Student: What surface of the target does the binder cover? The target is a TonB C-terminal domain-containing protein, and the binder is a nanobody.

Target: MRFFELFMVMVLAGASSFTSAAPSKLEPGRCPVKPPPQLSDKRLPNGEFFMTARYLLKADGAIEQITVEGKGPESFRRAIADAIRAYECVPAAADQEIESEFRIRIS

Starting nanobody: QVQLVESGGGLVQAGDSLRLSCAASGRTDSLLGMGWFRQAPGKERERVASIIIRRGITDYADSVKGRFTISRDNAKRTLYLQMNTLKPEDTAVYYCAANTRRKRGYWGQGTQVTVSS

Backbone model:
């Protein structure tokens, strides 16, 4: 029997924006549809995995320059990037650099 | 391609109501999101209200919550902004914007709303 949990970790603005003047948290309501990362049906390592994703969210809703960093299987980083590519976002007035944290727990 | 044409702007007094319309034409079947934005003189353009069309999910700027309502008539391919209890600080050029699932963005030319005290 295999269980896994997927957590969308809310990035605390004061804690997570310390390294750059540009990256910000995704505004509530900007991307109302955010599919969760889908992990493949394989034997997955038990544990907790913390991933940081960064991407450029364009004014027209396009998402570019996705990077995902963190220790763990490459398939987890790929699943997070694929989920971010599937976000549905409304238009905005300007481009934004976004940083998001993901916590994956396999038990 | 998608074209957006706003209408319904004008000069009104504080406390009045006004309804803006945004007619969409062209390849509108791929539209994902639409929204209203505004730009006052000397200010940056800001989002006022938005909607994900297929989901019906709406969002509003804090400054207009409870006073403005975004809606869409799918049959007419028209986006509306009902603006109630207008204030002088609502004075701006109002823009309709839309994007597609392929992440193409479109903007209208804008309609002026002026609220006198």
């Amino acid at each position: 029997m295999r269980f896994f949990e997927l957590f969308m970790v809310m990035v605390l603005a004061g804690a997570s924006s310390f390294t750059s003047a540009a990256p910000s948290k995704l505004e509530p309501g900007r991307c109302p549809v955010k599919p969760p990362p889908q992990l493949s049906d394989k034997r997955l390592p038990n544990g907790e995995f913390f991933m940081t994703a960064r991407y450029l969210l364009k004014a027209d809703g396009a998402i570019e320059q996705i990077t995902v960093e963190g220790k763990g299987p490459e398939s987890f980083r790929r699943a997070i990037a694929d989920a971010i590519r599937a976000y549905e976002c409304v238009p905005a007035a300007a481009d934004q650099e976004i940083e998001s944290e993901f916590r994956i727990r396999i038990s | 391609q998608v074209q957006l044409v706003e209408s319904g702007g004008g000069l009104v007094q504080a406390g009045d109501s006004l309804r803006l319309s945004c007619a969409a034409s062209g390849r509108t079947d791929s539209l994902l999101g639409m929204g209203w934005f505004r730009q006052a003189p000397g200010k940056e353009r800001e989002r006022v209200a938005s909607i994900i069309i297929r989901r019906g999910i709406t969002d509003y700027a804090d400054s207009v919550k409870g006073r403005f309502t975004i809606s869409r008539d799918n049959a007419k391919r028209t986006l509306y902004l009902q603006m109630n209890t207008l204030k002088p600080e609502d004075t701006a050029v109002y823009y309709c914007a839309a994007n597609t699932r392929r992440k193409r963005g479109y903007w209208g030319q804008g309609t002026q709303v002026t609220v006198s005290s």

Tutor: Mostly loops. The target's V90, P91 and A92 form a nonpolar stretch, with P32 and V33 nearby and the acidic D60 and E88 alongside. Numbering is sequential along each chain, with no antibody scheme. All structures and binding changes here are computed, and none is measured in a lab. Each step alters the template, meaning the best design so far, and is compared with it.

Student: What is your verdict on N to S at position 99: a help, a hindrance, or neither?

Tutor: A predicted hindrance. In CDR3, N99 hydrogen-bonds to the target's backbone at D60 and C89 and rests against D60 and P91. With serine, the nanobody has no reliable placement. The shorter side chain probably cannot bridge those backbone groups.

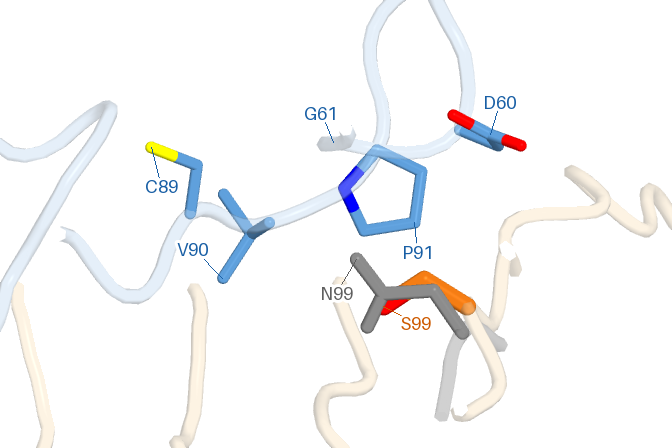
N to S at position 99, with the old side chain gray, the new one orange, and target D60, C89 and P91 blue. Throughout, dashed lines are the polar contacts of just the one model drawn; some don't hold up in repeat predictions, and the text doesn't count them.

Student: Should I to V at position 57 be considered a gain-of-binding variant?

Tutor: No, predicted binding is about the same, so the template stays. I57 in CDR2 lies against the target's P32, and so does valine. A branched, nonpolar side chain one carbon smaller seems sufficient.

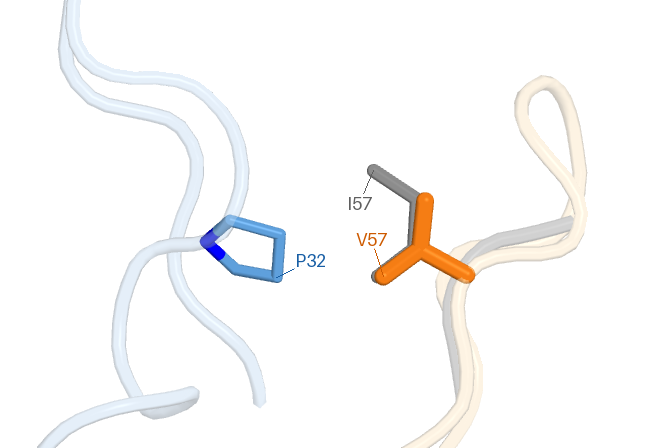
I to V at position 57, beside target P32.

Student: What's the verdict on R to S at position 55 with I to T at position 57?

Tutor: Unfavourable, with weaker predicted binding. R55 in CDR2 touches the target's V33 and forms a salt bridge with its E88, while I57 covers its P32. The variant cannot be positioned with confidence. Losing either the charge or the nonpolar surface could matter, and this step cannot separate them.

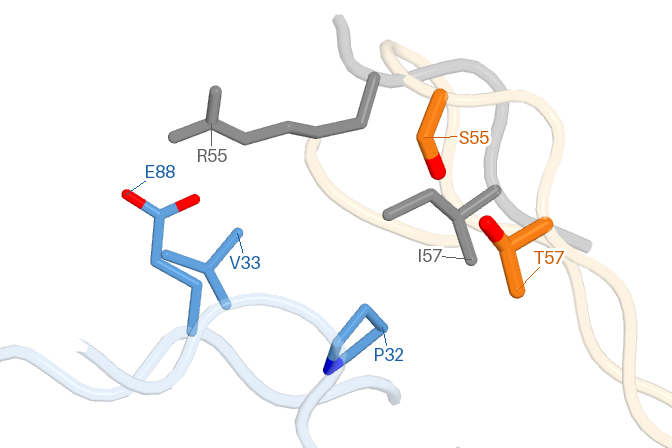
R to S at position 55 and I to T at position 57, with target P32, V33 and E88.

Student: Is binding worse or better with R to K at position 104?

Tutor: Far better in the prediction, and this becomes the template. Both side chains are positive, and both only graze the target's D60 from CDR3. Framework W107 gains contact with the target's A93, but the contacts hardly explain so large a gain.

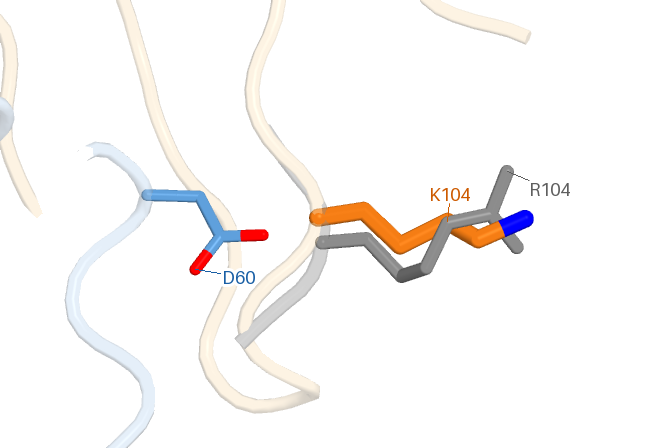
R to K at position 104, near target D60.

Student: Would you keep or drop G to S at position 33?

Tutor: Drop it; predicted binding suffers badly. G33 in CDR1 just brushes the target's P91, and with serine no convincing complex emerges. Its hydroxyl may sit poorly against the nonpolar surface there, since burying a polar group without a partner is costly.

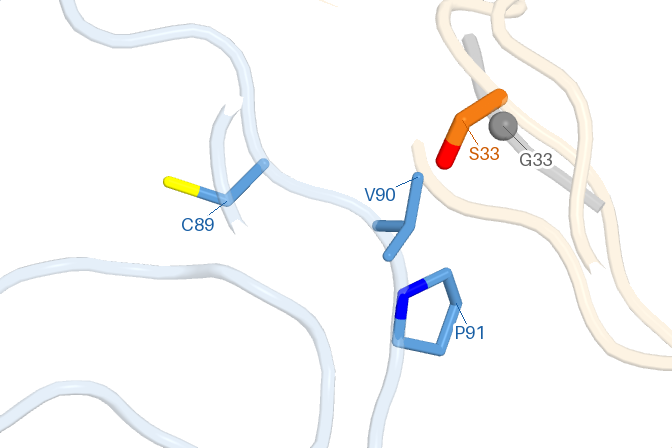
G to S at position 33, with target C89, V90 and P91.

Student: Does I to M at position 57 make a better or a worse binder?

Tutor: A worse one, as modelled. Methionine still meets the target's P32, though the binder's K103 loses contact with the target's G61. A long, flexible chain may fit the proline less snugly than a compact, branched one.

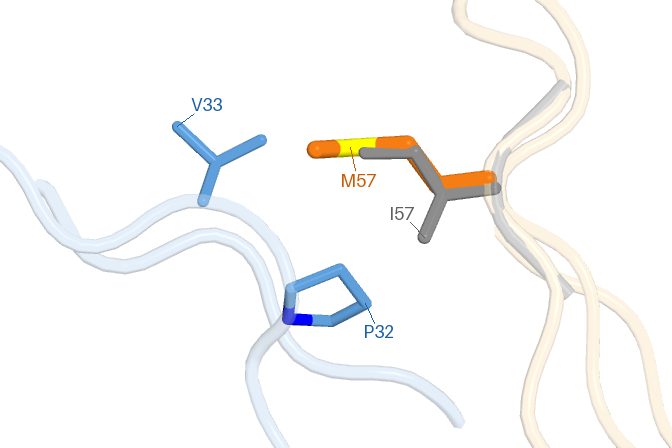
I to M at position 57, with target P32 and V33.

Student: Is S to W at position 50 a help, a hindrance, or neither?

Tutor: A large predicted hindrance. S50 in CDR2 sits against the target's V90, and tryptophan leaves the binding arrangement uncertain. A hydrophobic partner might seem to suit valine, but there is probably no room for a double ring.

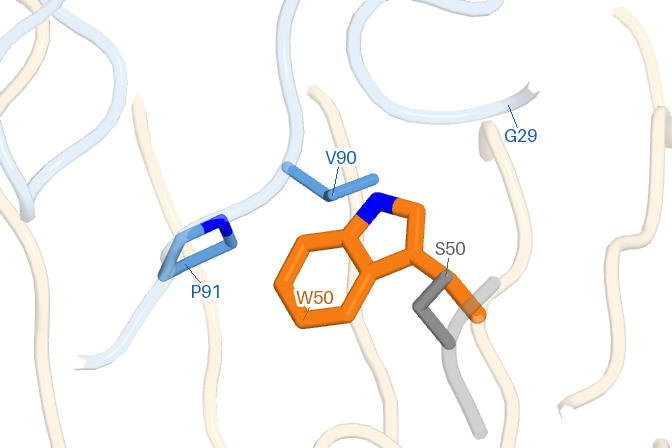
S to W at position 50, with target G29, V90 and P91.

Student: Does R to Y at position 55 count as a gain of binding?

Tutor: No, it is predicted to lose binding. Tyrosine preserves the contact with the target's V33 but cannot form the salt bridge to its E88. That suggests the positive charge contributes something that packing alone cannot supply.

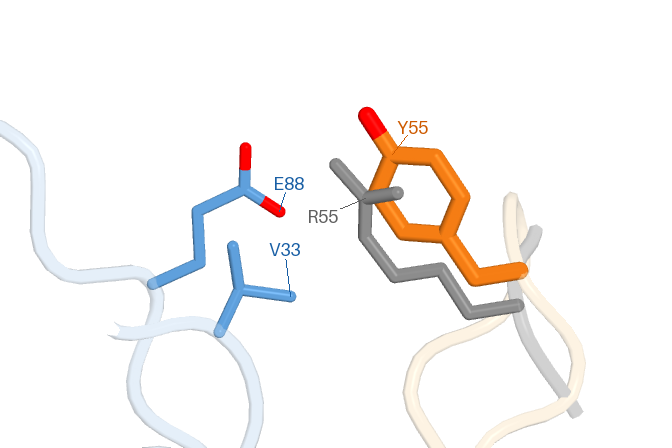
R to Y at position 55, with target V33 and E88.

Student: What's the verdict on I to E at position 57?

Tutor: Very unfavourable, with much weaker binding expected. Isoleucine covers the target's P32, whereas the glutamate variant finds no dependable fit. A carboxylate prefers water or a polar partner, so it is likely a poor match for the proline ring.

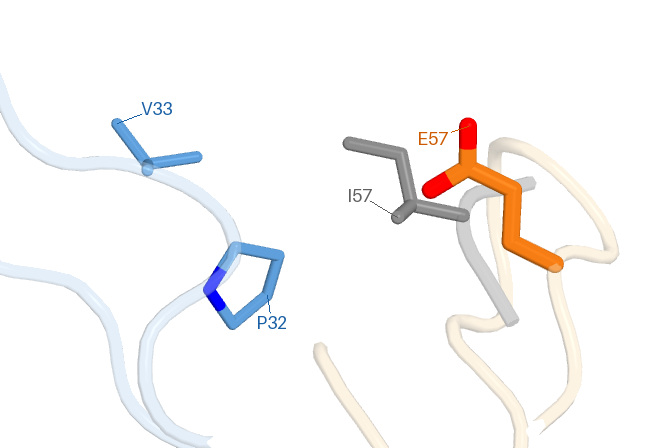
I to E at position 57, with target P32 and V33.

Student: Is binding worse or better with I to T at position 57 alone?

Tutor: Worse, by the prediction. Threonine has no lasting contact with P32 or any other target residue. The binder's R55 also lets go of the target's V33 and E88, and the binder's D59 leaves the target's G29. Threonine is shaped much like the tolerated valine, so its polarity is the likely cause.

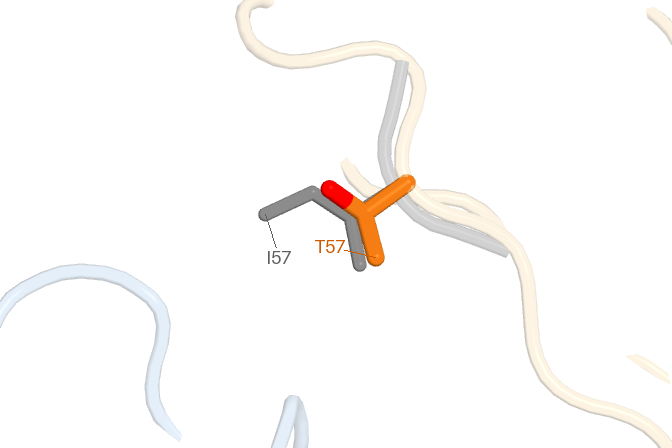
I to T at position 57, with the old binder laid onto the new pose and no target residue close enough to draw.

Student: Would you keep or drop L to F at position 32?

Tutor: Drop it; computed binding falls sharply. Either residue touches the target's E88 from CDR1. With phenylalanine, however, the binder's I52 loses the target's V90, and R55 loses both target partners, V33 and E88. The larger ring may push CDR2 out of place.

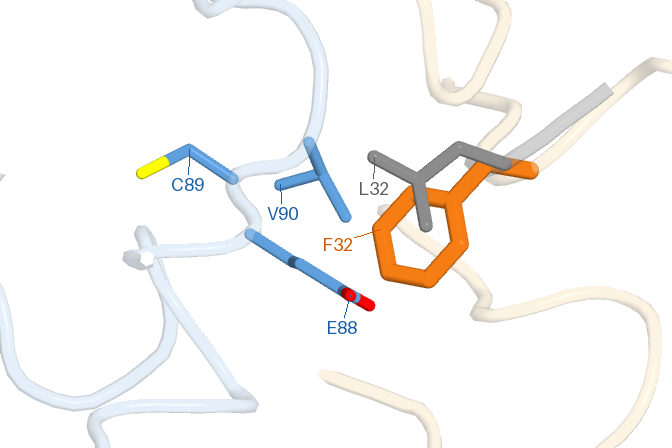
L to F at position 32, with target E88, C89 and V90.

Student: Does A to I at position 97 give a better or a worse binder?

Tutor: A far worse one, according to the prediction. A97, at the base of CDR3, lies against the target's P91. With isoleucine, the complex is no longer well defined, plausibly because alanine already fills the available space.

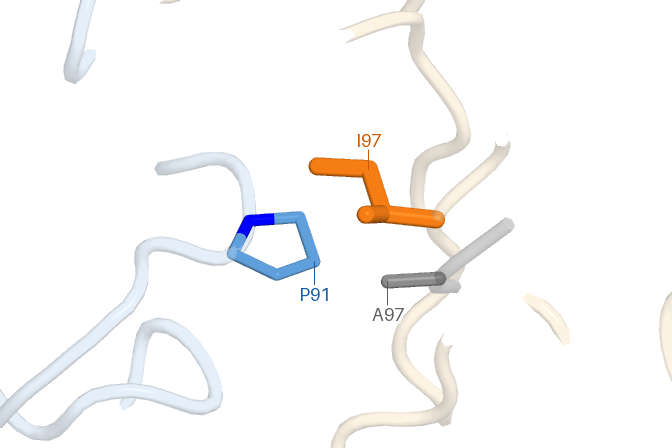
A to I at position 97, beside target P91.

Student: Do G to R at position 33 and R to S at position 55 together help or hinder?

Tutor: They greatly hinder predicted binding, and no trustworthy placement remains. Arginine may crowd the spot where glycine skims the target's P91, while serine gives up the charge that pairs with the target's E88. Their shares of the loss are unknown.

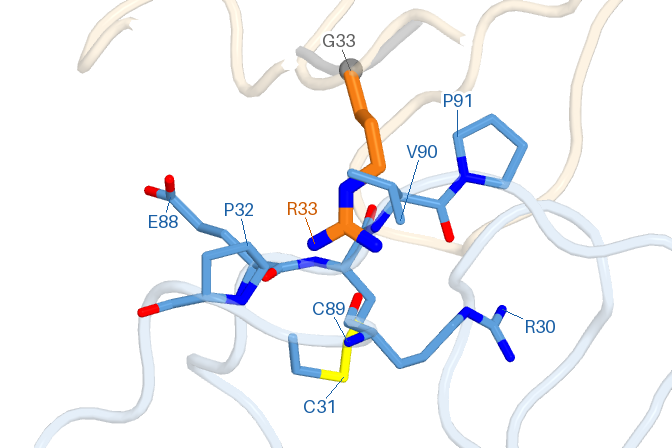
G to R at position 33, with the variant laid onto the earlier design's pose near target E88, V90 and P91.

Student: Should G to A at position 33 be considered a gain-of-binding variant?

Tutor: Yes, it gains predicted binding, and A33 joins K104 in the template. Where glycine hardly reaches the target's P91, alanine settles against the target's V90, although the binder's I52 loses that contact. Since serine differs only by a hydroxyl, this spot appears to favor a small, nonpolar group.

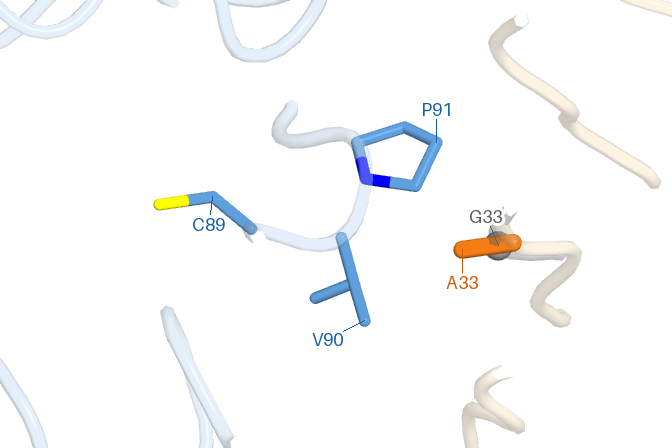
G to A at position 33, with target C89, V90 and P91.

Student: What's the verdict on R to S at position 102 with G to L at position 105?

Tutor: Favourable: modelled binding improves, and both CDR3 replacements enter the template. Position 102 has no consistent target contact before or after. G105 only grazes the target's D60, whereas leucine lies across its A59, D60 and P91. The binder's I52 regains the target's V90, while W107 loses the target's A92. Leucine's added packing is a plausible cause, but neither replacement is tested alone.

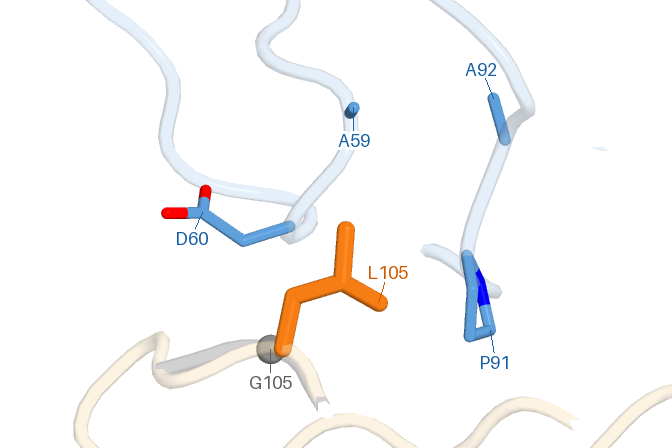
G to L at position 105, with target A59, D60 and P91.

Student: Is binding worse or better with D to S at position 59 plus L to A at position 105?

Tutor: Worse, as computed. In CDR2, serine keeps only a faint touch on the target's G29, which aspartate rests against. A105 retains the target's D60 but misses its A59 and P91. Elsewhere, the binder's I52 and K103 lose the target's V90 and G61 respectively, and W107 shifts from the target's A93 to A92. Both shorter side chains cover less surface, so either could be responsible.

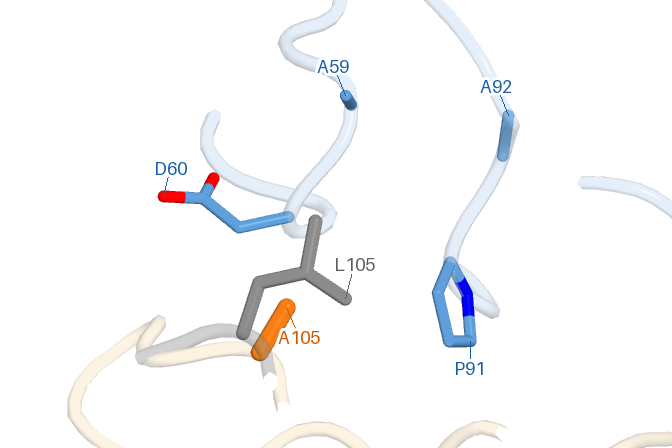
L to A at position 105, with target A59, D60 and P91.

Student: Would you keep or drop N to G at position 99 with R to K at position 101?

Tutor: Drop it; expected binding suffers greatly, and the nanobody's placement becomes unreliable. R101 has no stable hold on the target, whereas glycine at 99 removes the side chain that bonds to the target's D60 and C89 backbone. That echoes serine at 99, though an effect from K101 cannot be excluded.

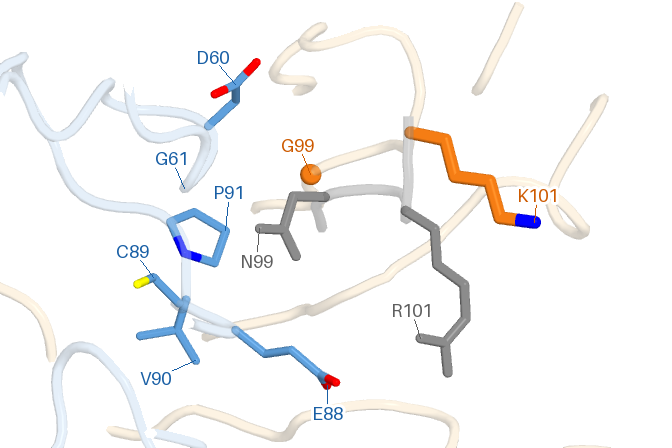
N to G at position 99 and R to K at position 101, with target D60, E88, C89 and P91.

Student: Do K to R at position 103 and L to W at position 105 make a better or a worse binder?

Tutor: A far worse one in the prediction. K103 lies on the target's G61 and A62, and L105 on its A59, D60 and P91. With both enlarged, no clear binding arrangement is found. Crowding is a reasonable guess, from either side chain or both.

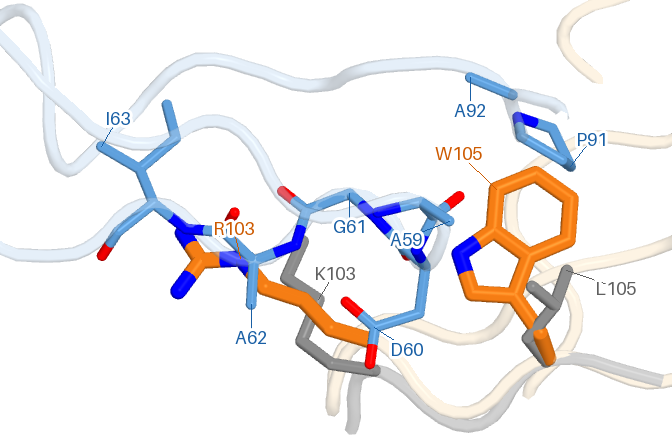
K to R at position 103 and L to W at position 105, with the variant laid onto the earlier design's pose near target A59, D60, G61, A62 and P91.

Student: Is R to K at position 55 with R to Y at position 101 a help, a hindrance, or neither?

Tutor: A predicted help, and both enter the template. Lysine keeps the contact with the target's V33 and the salt bridge to its E88. Tyrosine lightly touches that same E88, where R101 has no regular contact. These small differences do not explain the gain or show which replacement supplies it.

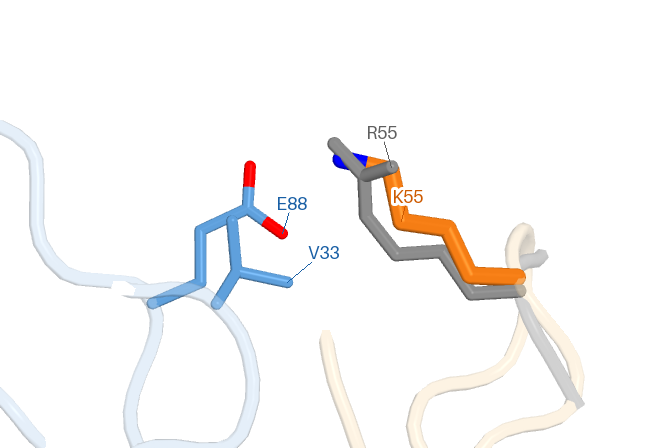
R to K at position 55, with target V33 and E88.

Student: Which design is best overall?

Tutor: This latest template, carrying A33, K55, Y101, S102, K104 and L105. Its interface is confidently modelled, and its predicted binding is far better than the starting nanobody's.

Final nanobody: QVQLVESGGGLVQAGDSLRLSCAASGRTDSLLAMGWFRQAPGKERERVASIIIRKGITDYADSVKGRFTISRDNAKRTLYLQMNTLKPEDTAVYYCAANTYSKKLYWGQGTQVTVSS

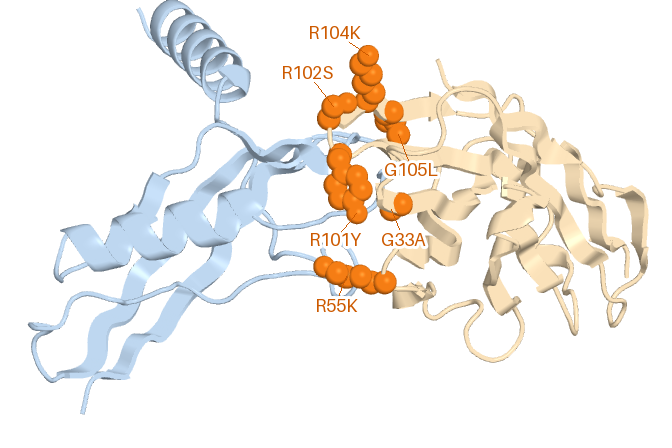
The whole final complex, with the target pale blue, the binder pale orange, and side chains that differ from the start as orange spheres.

Student: What does this target want from a binder?

Tutor: The predictions favor small binder residues, A33, S50 and A97, against the target's V90 and P91, with framework F37, R45, R47 and W107 covering the stretch from V90 to A93. They favor two polar anchors: N99 for the target's D60 and C89 backbone, and a positive side chain at 55 for its E88. Around these, they favor moderately sized nonpolar residues on the binder: leucine at 32, isoleucine or valine at 57, and probably leucine at 105. Lysine is preferred to arginine at 104, for unclear reasons.

They disfavor bulky replacements at 32, 50 and 97, serine at 33, and polar or long, flexible side chains at 57. They also argue against shortening N99, removing the charge at 55, or enlarging 103 and 105 together.